# A nanobody against a tetracycline repressor-like domain

Our starting design is a nanobody of 112 residues, which sets all three CDR loops against a mostly helical surface. That surface belongs to our target, a tetracycline repressor-like C-terminal domain-containing protein from Streptomyces sp. BA2.

The target sequence: MEALLRGLFGSPRFGRALIGLIADSHHHVDLAQGMQEVLFQPRIDDGRARLAKAREAGQLHADADLGLAVELLYGPVYYRLLLHQGGLHSPAELETLVDHALRALAPDTTLE

The starting nanobody: EVQLVESGGGLVQAGGSLRLSCVASGITIGKTLMAWYRQPPGNERDWVATIVKRYIDYADSVKGRFTVSRDNAKNTLYLQMNSLEPEDTATYYCWDLQNDIWGQGTLVTVSS

Modelled complex:
């Protein structure tokens, strides 16, 4: 999970390029489709597969929505990027993000 | 391992043309988000063009003069540069945005 998140934060040049492309994609169907196919969907699929294994292992509640679970991991990354609040560049910050997301998805029995 | 190797740079007179190549290995260029950047002497790298699937976009300074294309069979990205101006003098790089991998660059010098 951390390696996938680290790829999104590579450098300021990468982040700036990505935000510009996201903005343009709202006006260009071919760009939106291309970005979904080559950039977003492969990362979403990989994240879902990893979270599915975690759910099978009992690390997430059995009814966890894997689509929303992926969004919980990627959302803070994009939030900071879009709002110019700095990236999650350190391994420690990424590790904390993953930990918080997994705790939010943990089985209810661990909360008693 | 991803590798990108640019070639085709050289010295050309203003008004002339050059064709740059970027040969990729470790990725399939038809399934990646690729870009051309250039670094003028003593300056930062500037965006030139982006290609993903059918979508291609260009910086305003090169629109109408530069054309991106790709040959999937040779796994090669091209930059056709026409009507070259001294301001186009730079080291040209191809970039795999998804993996944050740059080529070594190829120098283009346009003399007046």
């Amino acid at each position: 999970m951390e390696a996938l998140l680290r790829g999104l934060f590579g450098s300021p040049r990468f982040g700036r390029a990505l935000i510009g492309l996201i903005a343009d994609s709202h006006h260009h169907v071919d760009l939106a489709q291309g970005m979904q196919e080559v950039l977003f969907q492969p990362r979403i699929d990989d994240g879902r597969a990893r979270l599915a294994k975690a759910r099978e292992a009992g690390q997430l509640h059995a009814d966890a929505d894997l689509g929303l679970a992926v969004e919980l991991l990627y959302g803070p990354v994009y939030y900071r990027l879009l709002l110019h609040q700095g990236g999650l560049h350190s391994p420690a910050e990424l590790e904390t993000l993953v930990d918080h997301a997994l705790r939010a998805l943990a089985p209810d029995t661990t909360l008693e | 391992e991803v590798q990108l190797v640019e070639s085709g740079g050289g010295l050309v007179q203003a008004g002339g043309s050059l064709r740059l190549s970027c040969v990729a290995s470790g990725i399939t260029i038809g399934k990646t988000l690729m870009a051309w950047y250039r670094q003028p002497p003593g300056n930062e790298r500037d965006w030139v063009a982006t290609i993903v699937k059918r979508y291609i976009d260009y910086a305003d300074s090169v629109k109408g003069r530069f054309t991106v294309s790709r040959d999937n069979a040779k796994n090669t990205l091209y930059l056709q540069m026409n009507s070259l101006e001294p301001e186009d003098t730079a080291t040209y790089y191809c970039w795999d945005l998804q993996n944050d991998i740059w080529g070594q660059g190829t120098l283009v010098t346009v003399s007046s």

Every structure and outcome here is a computed prediction, with nothing measured at the bench. Residues are numbered sequentially along each chain, without an antibody numbering scheme.

In CDR1, Leu33 rests on the target's Leu21. In CDR2, Val52 and Lys53 lie over target Gly34 and Val38, the lysine also forms a salt bridge with target Glu37, and Tyr55 covers target His28, Asp30 and Leu31. In CDR3, Trp95 and Leu97 meet target Phe14, while Gln98 hydrogen-bonds to the backbone of target Val38.

## Thr32Val and Asp57Glu

Applied to the starting design, our first parent sequence, Thr32Val and Asp57Glu yield a looser predicted binder. Thr32 only grazes target Val38, and Asp57 sits near a like charge, target Asp24. Glutamate keeps that charge on a longer arm, so repulsion may persist. But the variant has no reliable pose, and we cannot separate the two changes.

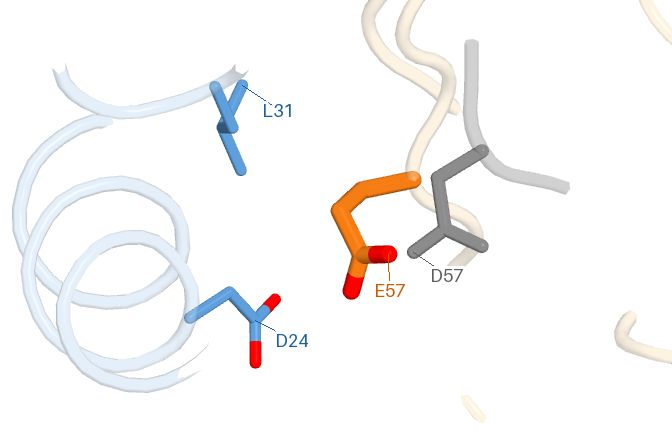
Asp57Glu beside target Asp24 and Leu31, with the old side chain gray, the new one orange and target residues blue. Only one of the repeated predictions is pictured each time, with dashes for its possible hydrogen bonds; the text goes by what most predictions agree on, which may be fewer bonds.

## Asp57Leu

The Asp57Leu variant is built from the same parent sequence, and it is predicted to be the weaker binder. Leucine removes the negative charge near target Asp24, which sounds helpful, yet no dependable pose emerges. Perhaps a greasy side chain is also a poor neighbor for a carboxylate. We keep Asp57.

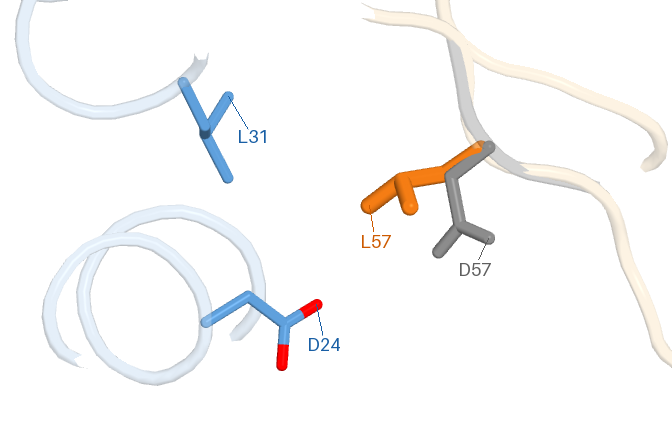
Asp57Leu, laid onto the earlier design's pose, with target Asp24 and Leu31.

## Thr32Val and Leu33Ile

With Thr32Val and Leu33Ile, the modelled association seems to improve greatly. Position 32 still only brushes target Val38. But where Leu33 reaches target Leu21 alone, Ile33 also meets target Val38 and Leu39, and the binder's Val52 shifts from target Val38 to Leu31 and Met35.

Isoleucine branches closer to the backbone, a shape that may suit this hydrophobic patch, although this variant alone cannot assign the credit. Both changes enter the parent sequence.

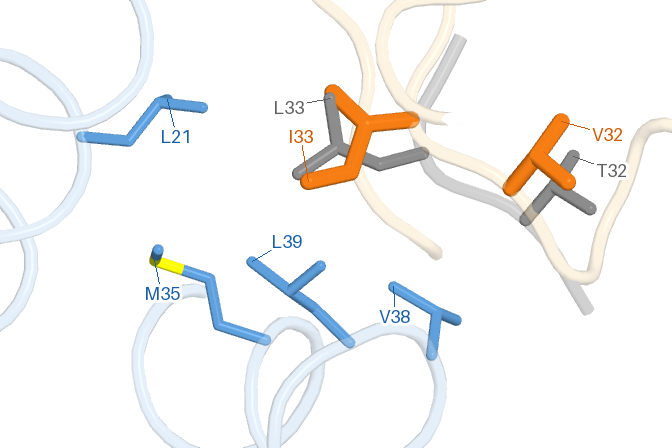
Leu33Ile and Thr32Val with target Leu21, Met35, Val38 and Leu39.

## Gln98Asn

Here is the call for Gln98Asn: predicted binding is up. Like glutamine, asparagine hydrogen-bonds to the backbone of target Val38 and leans on target Leu39. It adds a backbone hydrogen bond with target Arg43, and the binder's Asp100 gains a bond to the backbone of target Ser11. The shorter amide may let CDR3 settle closer. We carry Asn98 forward.

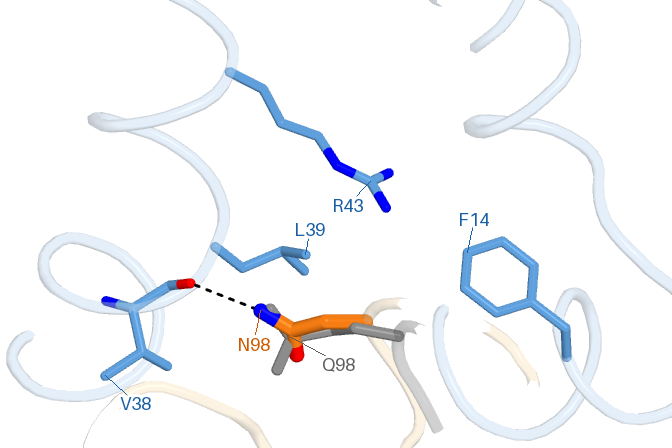
Gln98Asn with target Phe14, Val38, Leu39 and Arg43.

## Val52Ser and Tyr55Thr

Applied to the updated parent sequence, Val52Ser and Tyr55Thr strongly disfavor predicted binding. In the parent, Val52 covers target Leu31, Gly34 and Met35, and Tyr55 spans target His28, Asp30 and Leu31. The variant cannot be placed with confidence. Two small hydroxyl-bearing side chains probably offer too little nonpolar surface to hold CDR2 here.

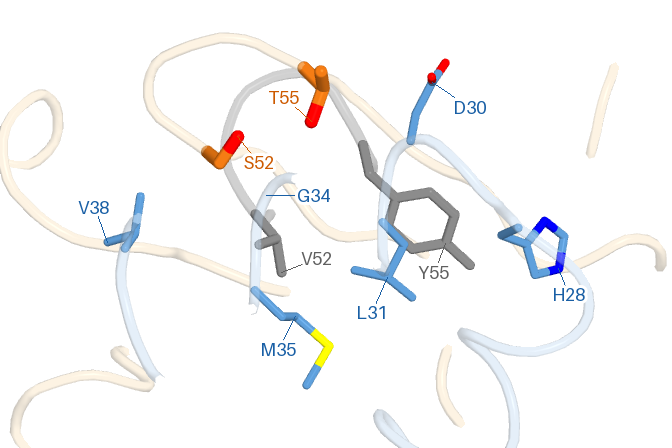
Val52Ser and Tyr55Thr with target His28, Asp30, Leu31, Gly34, Met35 and Val38.

## Ile33Leu and Val52Ile

Ile33Leu and Val52Ile together yield a far looser predicted binder. Leucine keeps target Leu21 but gives up Val38 and Leu39. Ile52 trades target Leu31 for Val38, and the binder's Leu97 picks up target Leu39. Both changes preserve hydrophobicity, so the loss suggests that this patch is particular about shape.

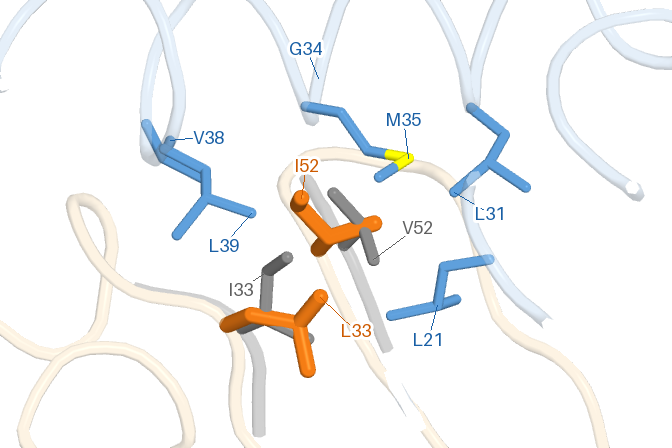
Val52Ile and Ile33Leu with target Leu21, Leu31, Gly34, Met35, Val38 and Leu39.

## Val52Pro and Leu97Ile

Built from the parent sequence, the variant with Val52Pro and Leu97Ile is expected to be much the weaker binder. The parent's Val52 lies along a target helix, and its Leu97 touches target Phe14. Proline could distort CDR2, and isoleucine could fit the aromatic ring less well, but without a trustworthy pose these remain guesses.

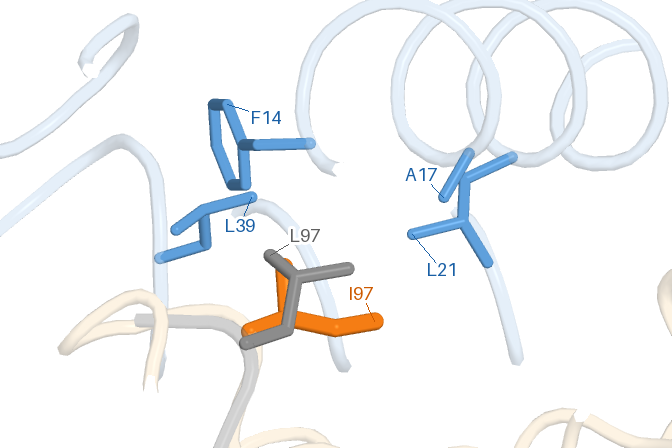
Leu97Ile with target Phe14, Ala17, Leu21 and Leu39.

## Val32Pro and Tyr55Gly

With Val32Pro and Tyr55Gly, the computed association seems to deteriorate sharply. Lacking the ring, position 55 loses target His28 and only skims Asp30 and Leu31. Pro32 makes no steady contact, and the binder's Asn98 loses its hydrogen bonds to target Val38 and Arg43. Some new packing appears elsewhere, but the missing ring, altered loop flexibility, or both apparently outweigh it.

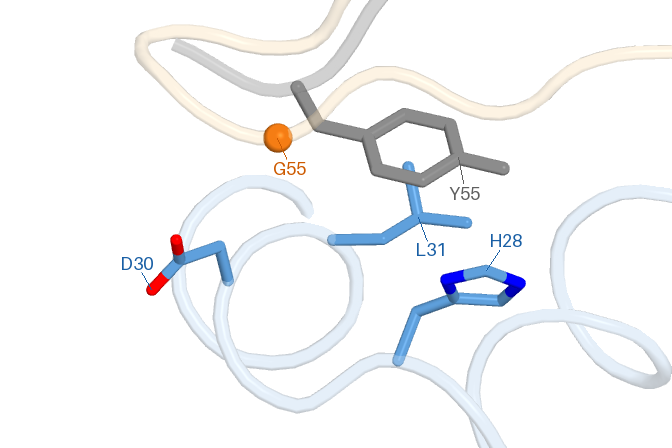
Tyr55Gly with target His28, Asp30 and Leu31.

## Thr50Val and Tyr55Met

For Thr50Val with Tyr55Met, the call is that predicted binding is far down. Val50 firms up threonine's faint contact with target Leu21. Met55 retains target Leu31 but loses His28 and Asp30, and the binder's framework Tyr37 comes off target Arg13. A flexible chain may be a poor substitute for a broad ring, though Val50 could share the blame.

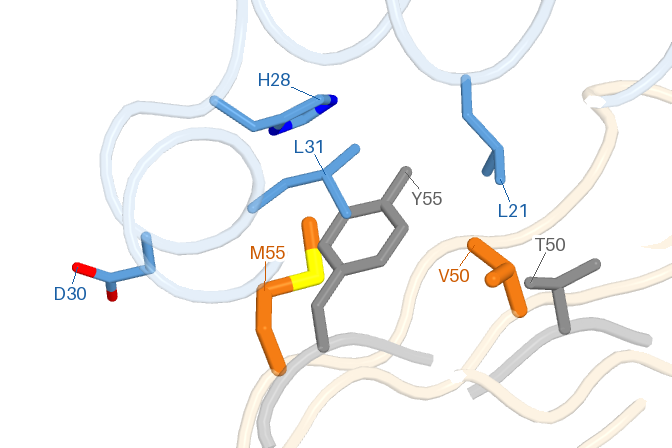
Tyr55Met and Thr50Val with target Leu21, His28, Asp30 and Leu31.

## Gly30Asn

Applied to the parent sequence, Gly30Asn is predicted to be roughly binding-neutral. Glycine and asparagine alike hardly reach target Val38. This CDR1 position lies at the rim of the interface, where the added amide seems to find no partner. The parent keeps its glycine.

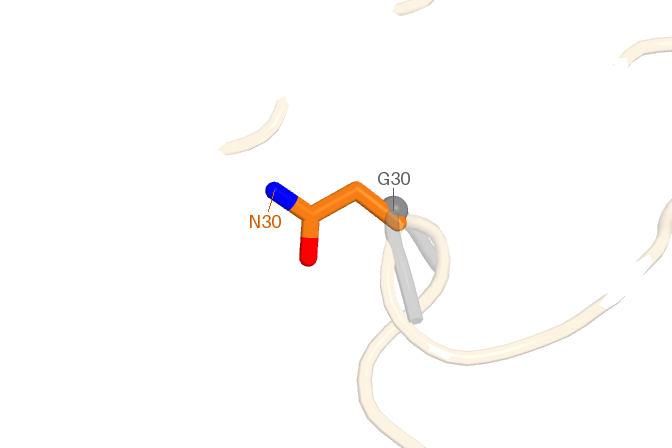
Gly30Asn, with no target residue near enough to be drawn.

## Lys53Ser and Asn98Glu

Lys53Ser and Asn98Glu yield a much looser binder in the prediction. Ser53 hydrogen-bonds to target Glu37, but lysine's salt bridge is gone, along with its packing over the helix. Glu98 forms a salt bridge with target Arg43 while giving up asparagine's backbone hydrogen bonds. The binder's Asp100 likewise swaps its bond to target Ser11 for a salt bridge with target Arg13. So new charge pairs need not repay lost packing and backbone bonds.

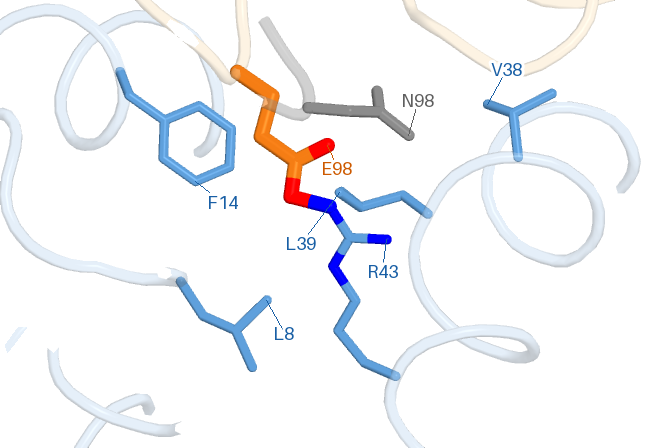
Asn98Glu with target Leu8, Phe14, Val38, Leu39 and Arg43.

## Val32Met and Leu97Tyr

We build the Val32Met and Leu97Tyr variant from the parent sequence, and it is modelled as by far the weaker binder. Met32 remains marginal, like valine. Tyr97 leaves target Phe14 for Ala17, Leu18 and Leu39. The binder's Trp95 also loses that phenylalanine, and its Asn98 loses the bond to target Arg43. The larger ring may be pushing CDR3 out of place.

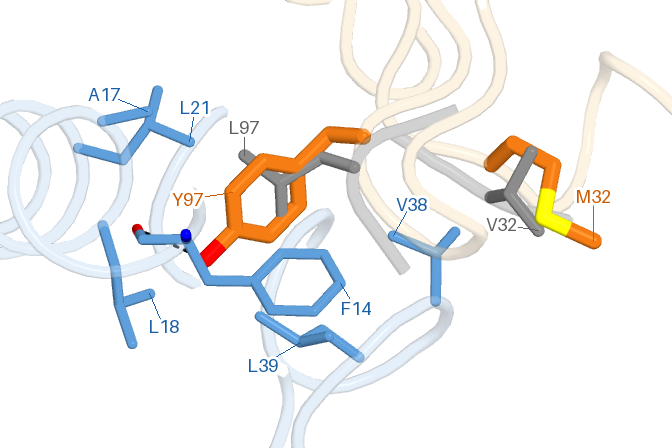
Leu97Tyr and Val32Met with target Phe14, Ala17, Leu18, Leu21, Val38 and Leu39.

## Leu97Arg

With Leu97Arg, the predicted association seems to deteriorate severely. Arginine keeps leucine's contact with target Phe14, hydrogen-bonds to that residue's backbone and reaches target Leu18, while the binder's Asp100 loses its bond to target Ser11. Those contacts hardly explain so large a drop. One plausible cost is stripping water from a charged group among nonpolar neighbors.

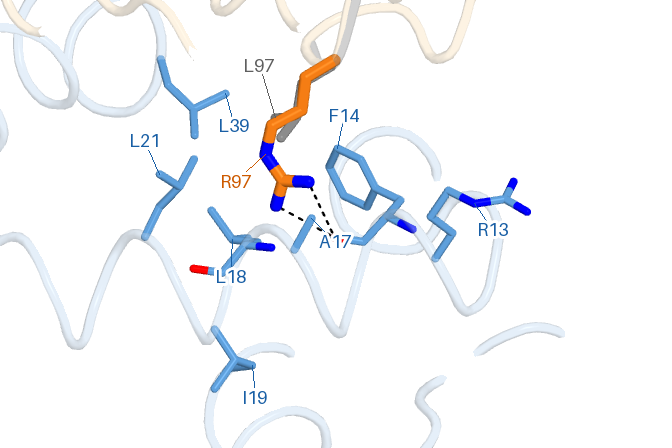
Leu97Arg with target residues including Phe14, Ala17, Leu18 and Leu39.

## Ile33Phe and Asn98Ile

The call for Ile33Phe with Asn98Ile: computed binding is steeply down. Phe33 keeps target Leu21 but exchanges Val38 and Leu39 for Leu31, and the binder's Val52 slips off target Leu31 and Met35. Ile98 lies against target Val38 and Leu39 without asparagine's hydrogen bonds. Either change could be responsible, as one rearranges the central packing and the other removes a polar anchor.

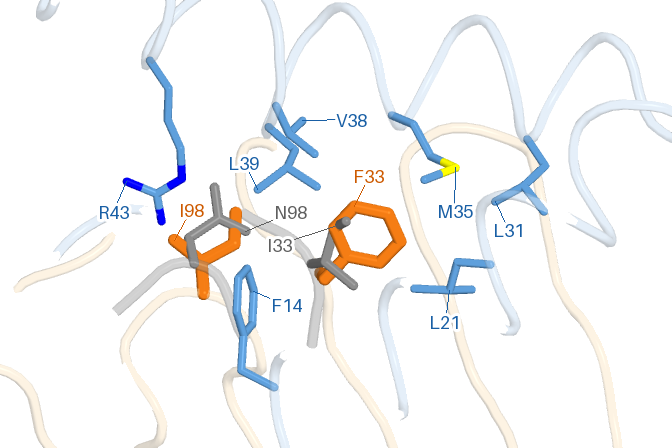
Ile33Phe and Asn98Ile with target residues including Leu21, Leu31, Val38, Leu39 and Arg43.

## Val52Tyr

Applied to the parent sequence, Val52Tyr is predicted to disfavor binding heavily. Tyrosine keeps valine's partners, adds target Val38 and hydrogen-bonds to the backbone of target Gly34. But consider its neighbors: the binder's Ile33 loses target Leu21, and its Lys53 loses both target Gly34 and the salt bridge to target Glu37. The bulky ring seems to make its contacts at their expense.

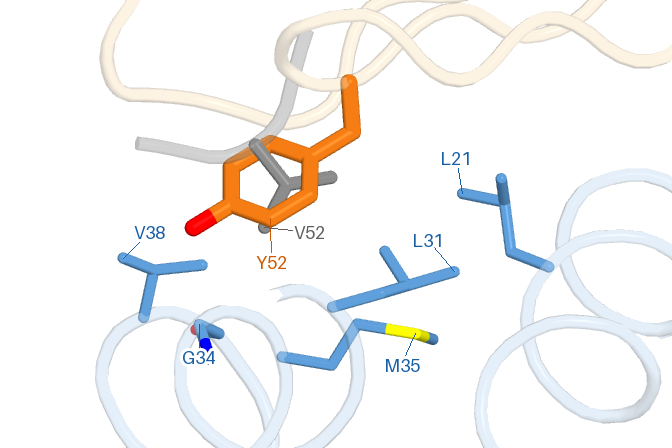
Val52Tyr with target Leu21, Leu31, Gly34, Met35 and Val38.

## Ile33Leu

Ile33Leu, applied alone, yields a looser predicted binder. Leucine again lets go of target Val38 and Leu39, and the binder's Val52 moves from target Leu31 and Met35 back to Val38. With Val32 still present, this isolates a benefit from isoleucine. The loss is milder than when Val52Ile accompanies it, suggesting that Ile52 carries its own cost.

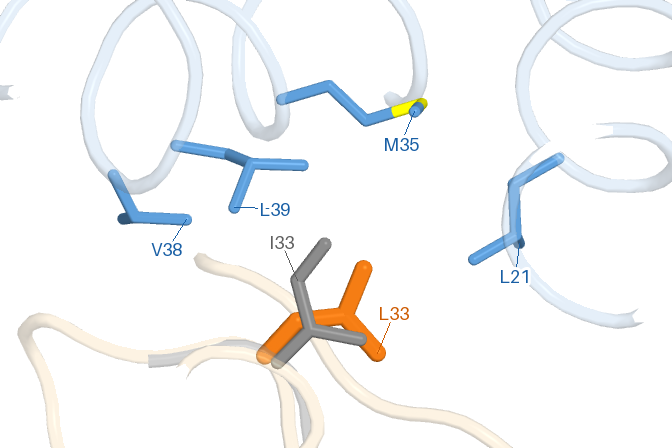
Ile33Leu with target Leu21, Met35, Val38 and Leu39.

## What this target wants from a binder

The best design overall carries Thr32Val, Leu33Ile and Gln98Asn. It is predicted to bind far better than the starting design, with moderate confidence in the modelled interface.

Its sequence: EVQLVESGGGLVQAGGSLRLSCVASGITIGKVIMAWYRQPPGNERDWVATIVKRYIDYADSVKGRFTVSRDNAKNTLYLQMNSLEPEDTATYYCWDLNNDIWGQGTLVTVSS

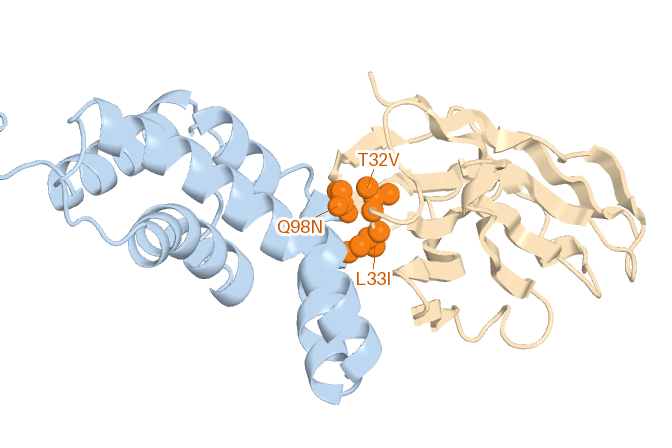
The final complex, target pale blue and binder pale orange, with side chains that differ from the start as orange spheres.

The predictions favor closely fitted hydrophobic side chains at the center: isoleucine at binder position 33 against target Leu21, Val38 and Leu39, and a compact valine at 52 over target Leu31, Gly34 and Met35. Beside these, they favor keeping Lys53 paired with target Glu37 and the Tyr55 ring across target His28, Asp30 and Leu31, although neither position is changed alone.

In CDR3, they favor leucine at 97 against target Phe14 and a short amide at 98 bonding to the target's backbone. The binder's Tyr37, Arg45, Trp95 and Trp102 surround target Arg13, but remain untested. Binder positions 30 and 32 contribute little contact, and neither replacement tried at 57 appears in an improved variant.

What the predictions discourage is extra bulk at 52, arginine at 97, and combinations that remove the ring at 55 or the backbone bonds at 98. On this surface, they tend to favor a new contact only when the neighboring residues stay well seated.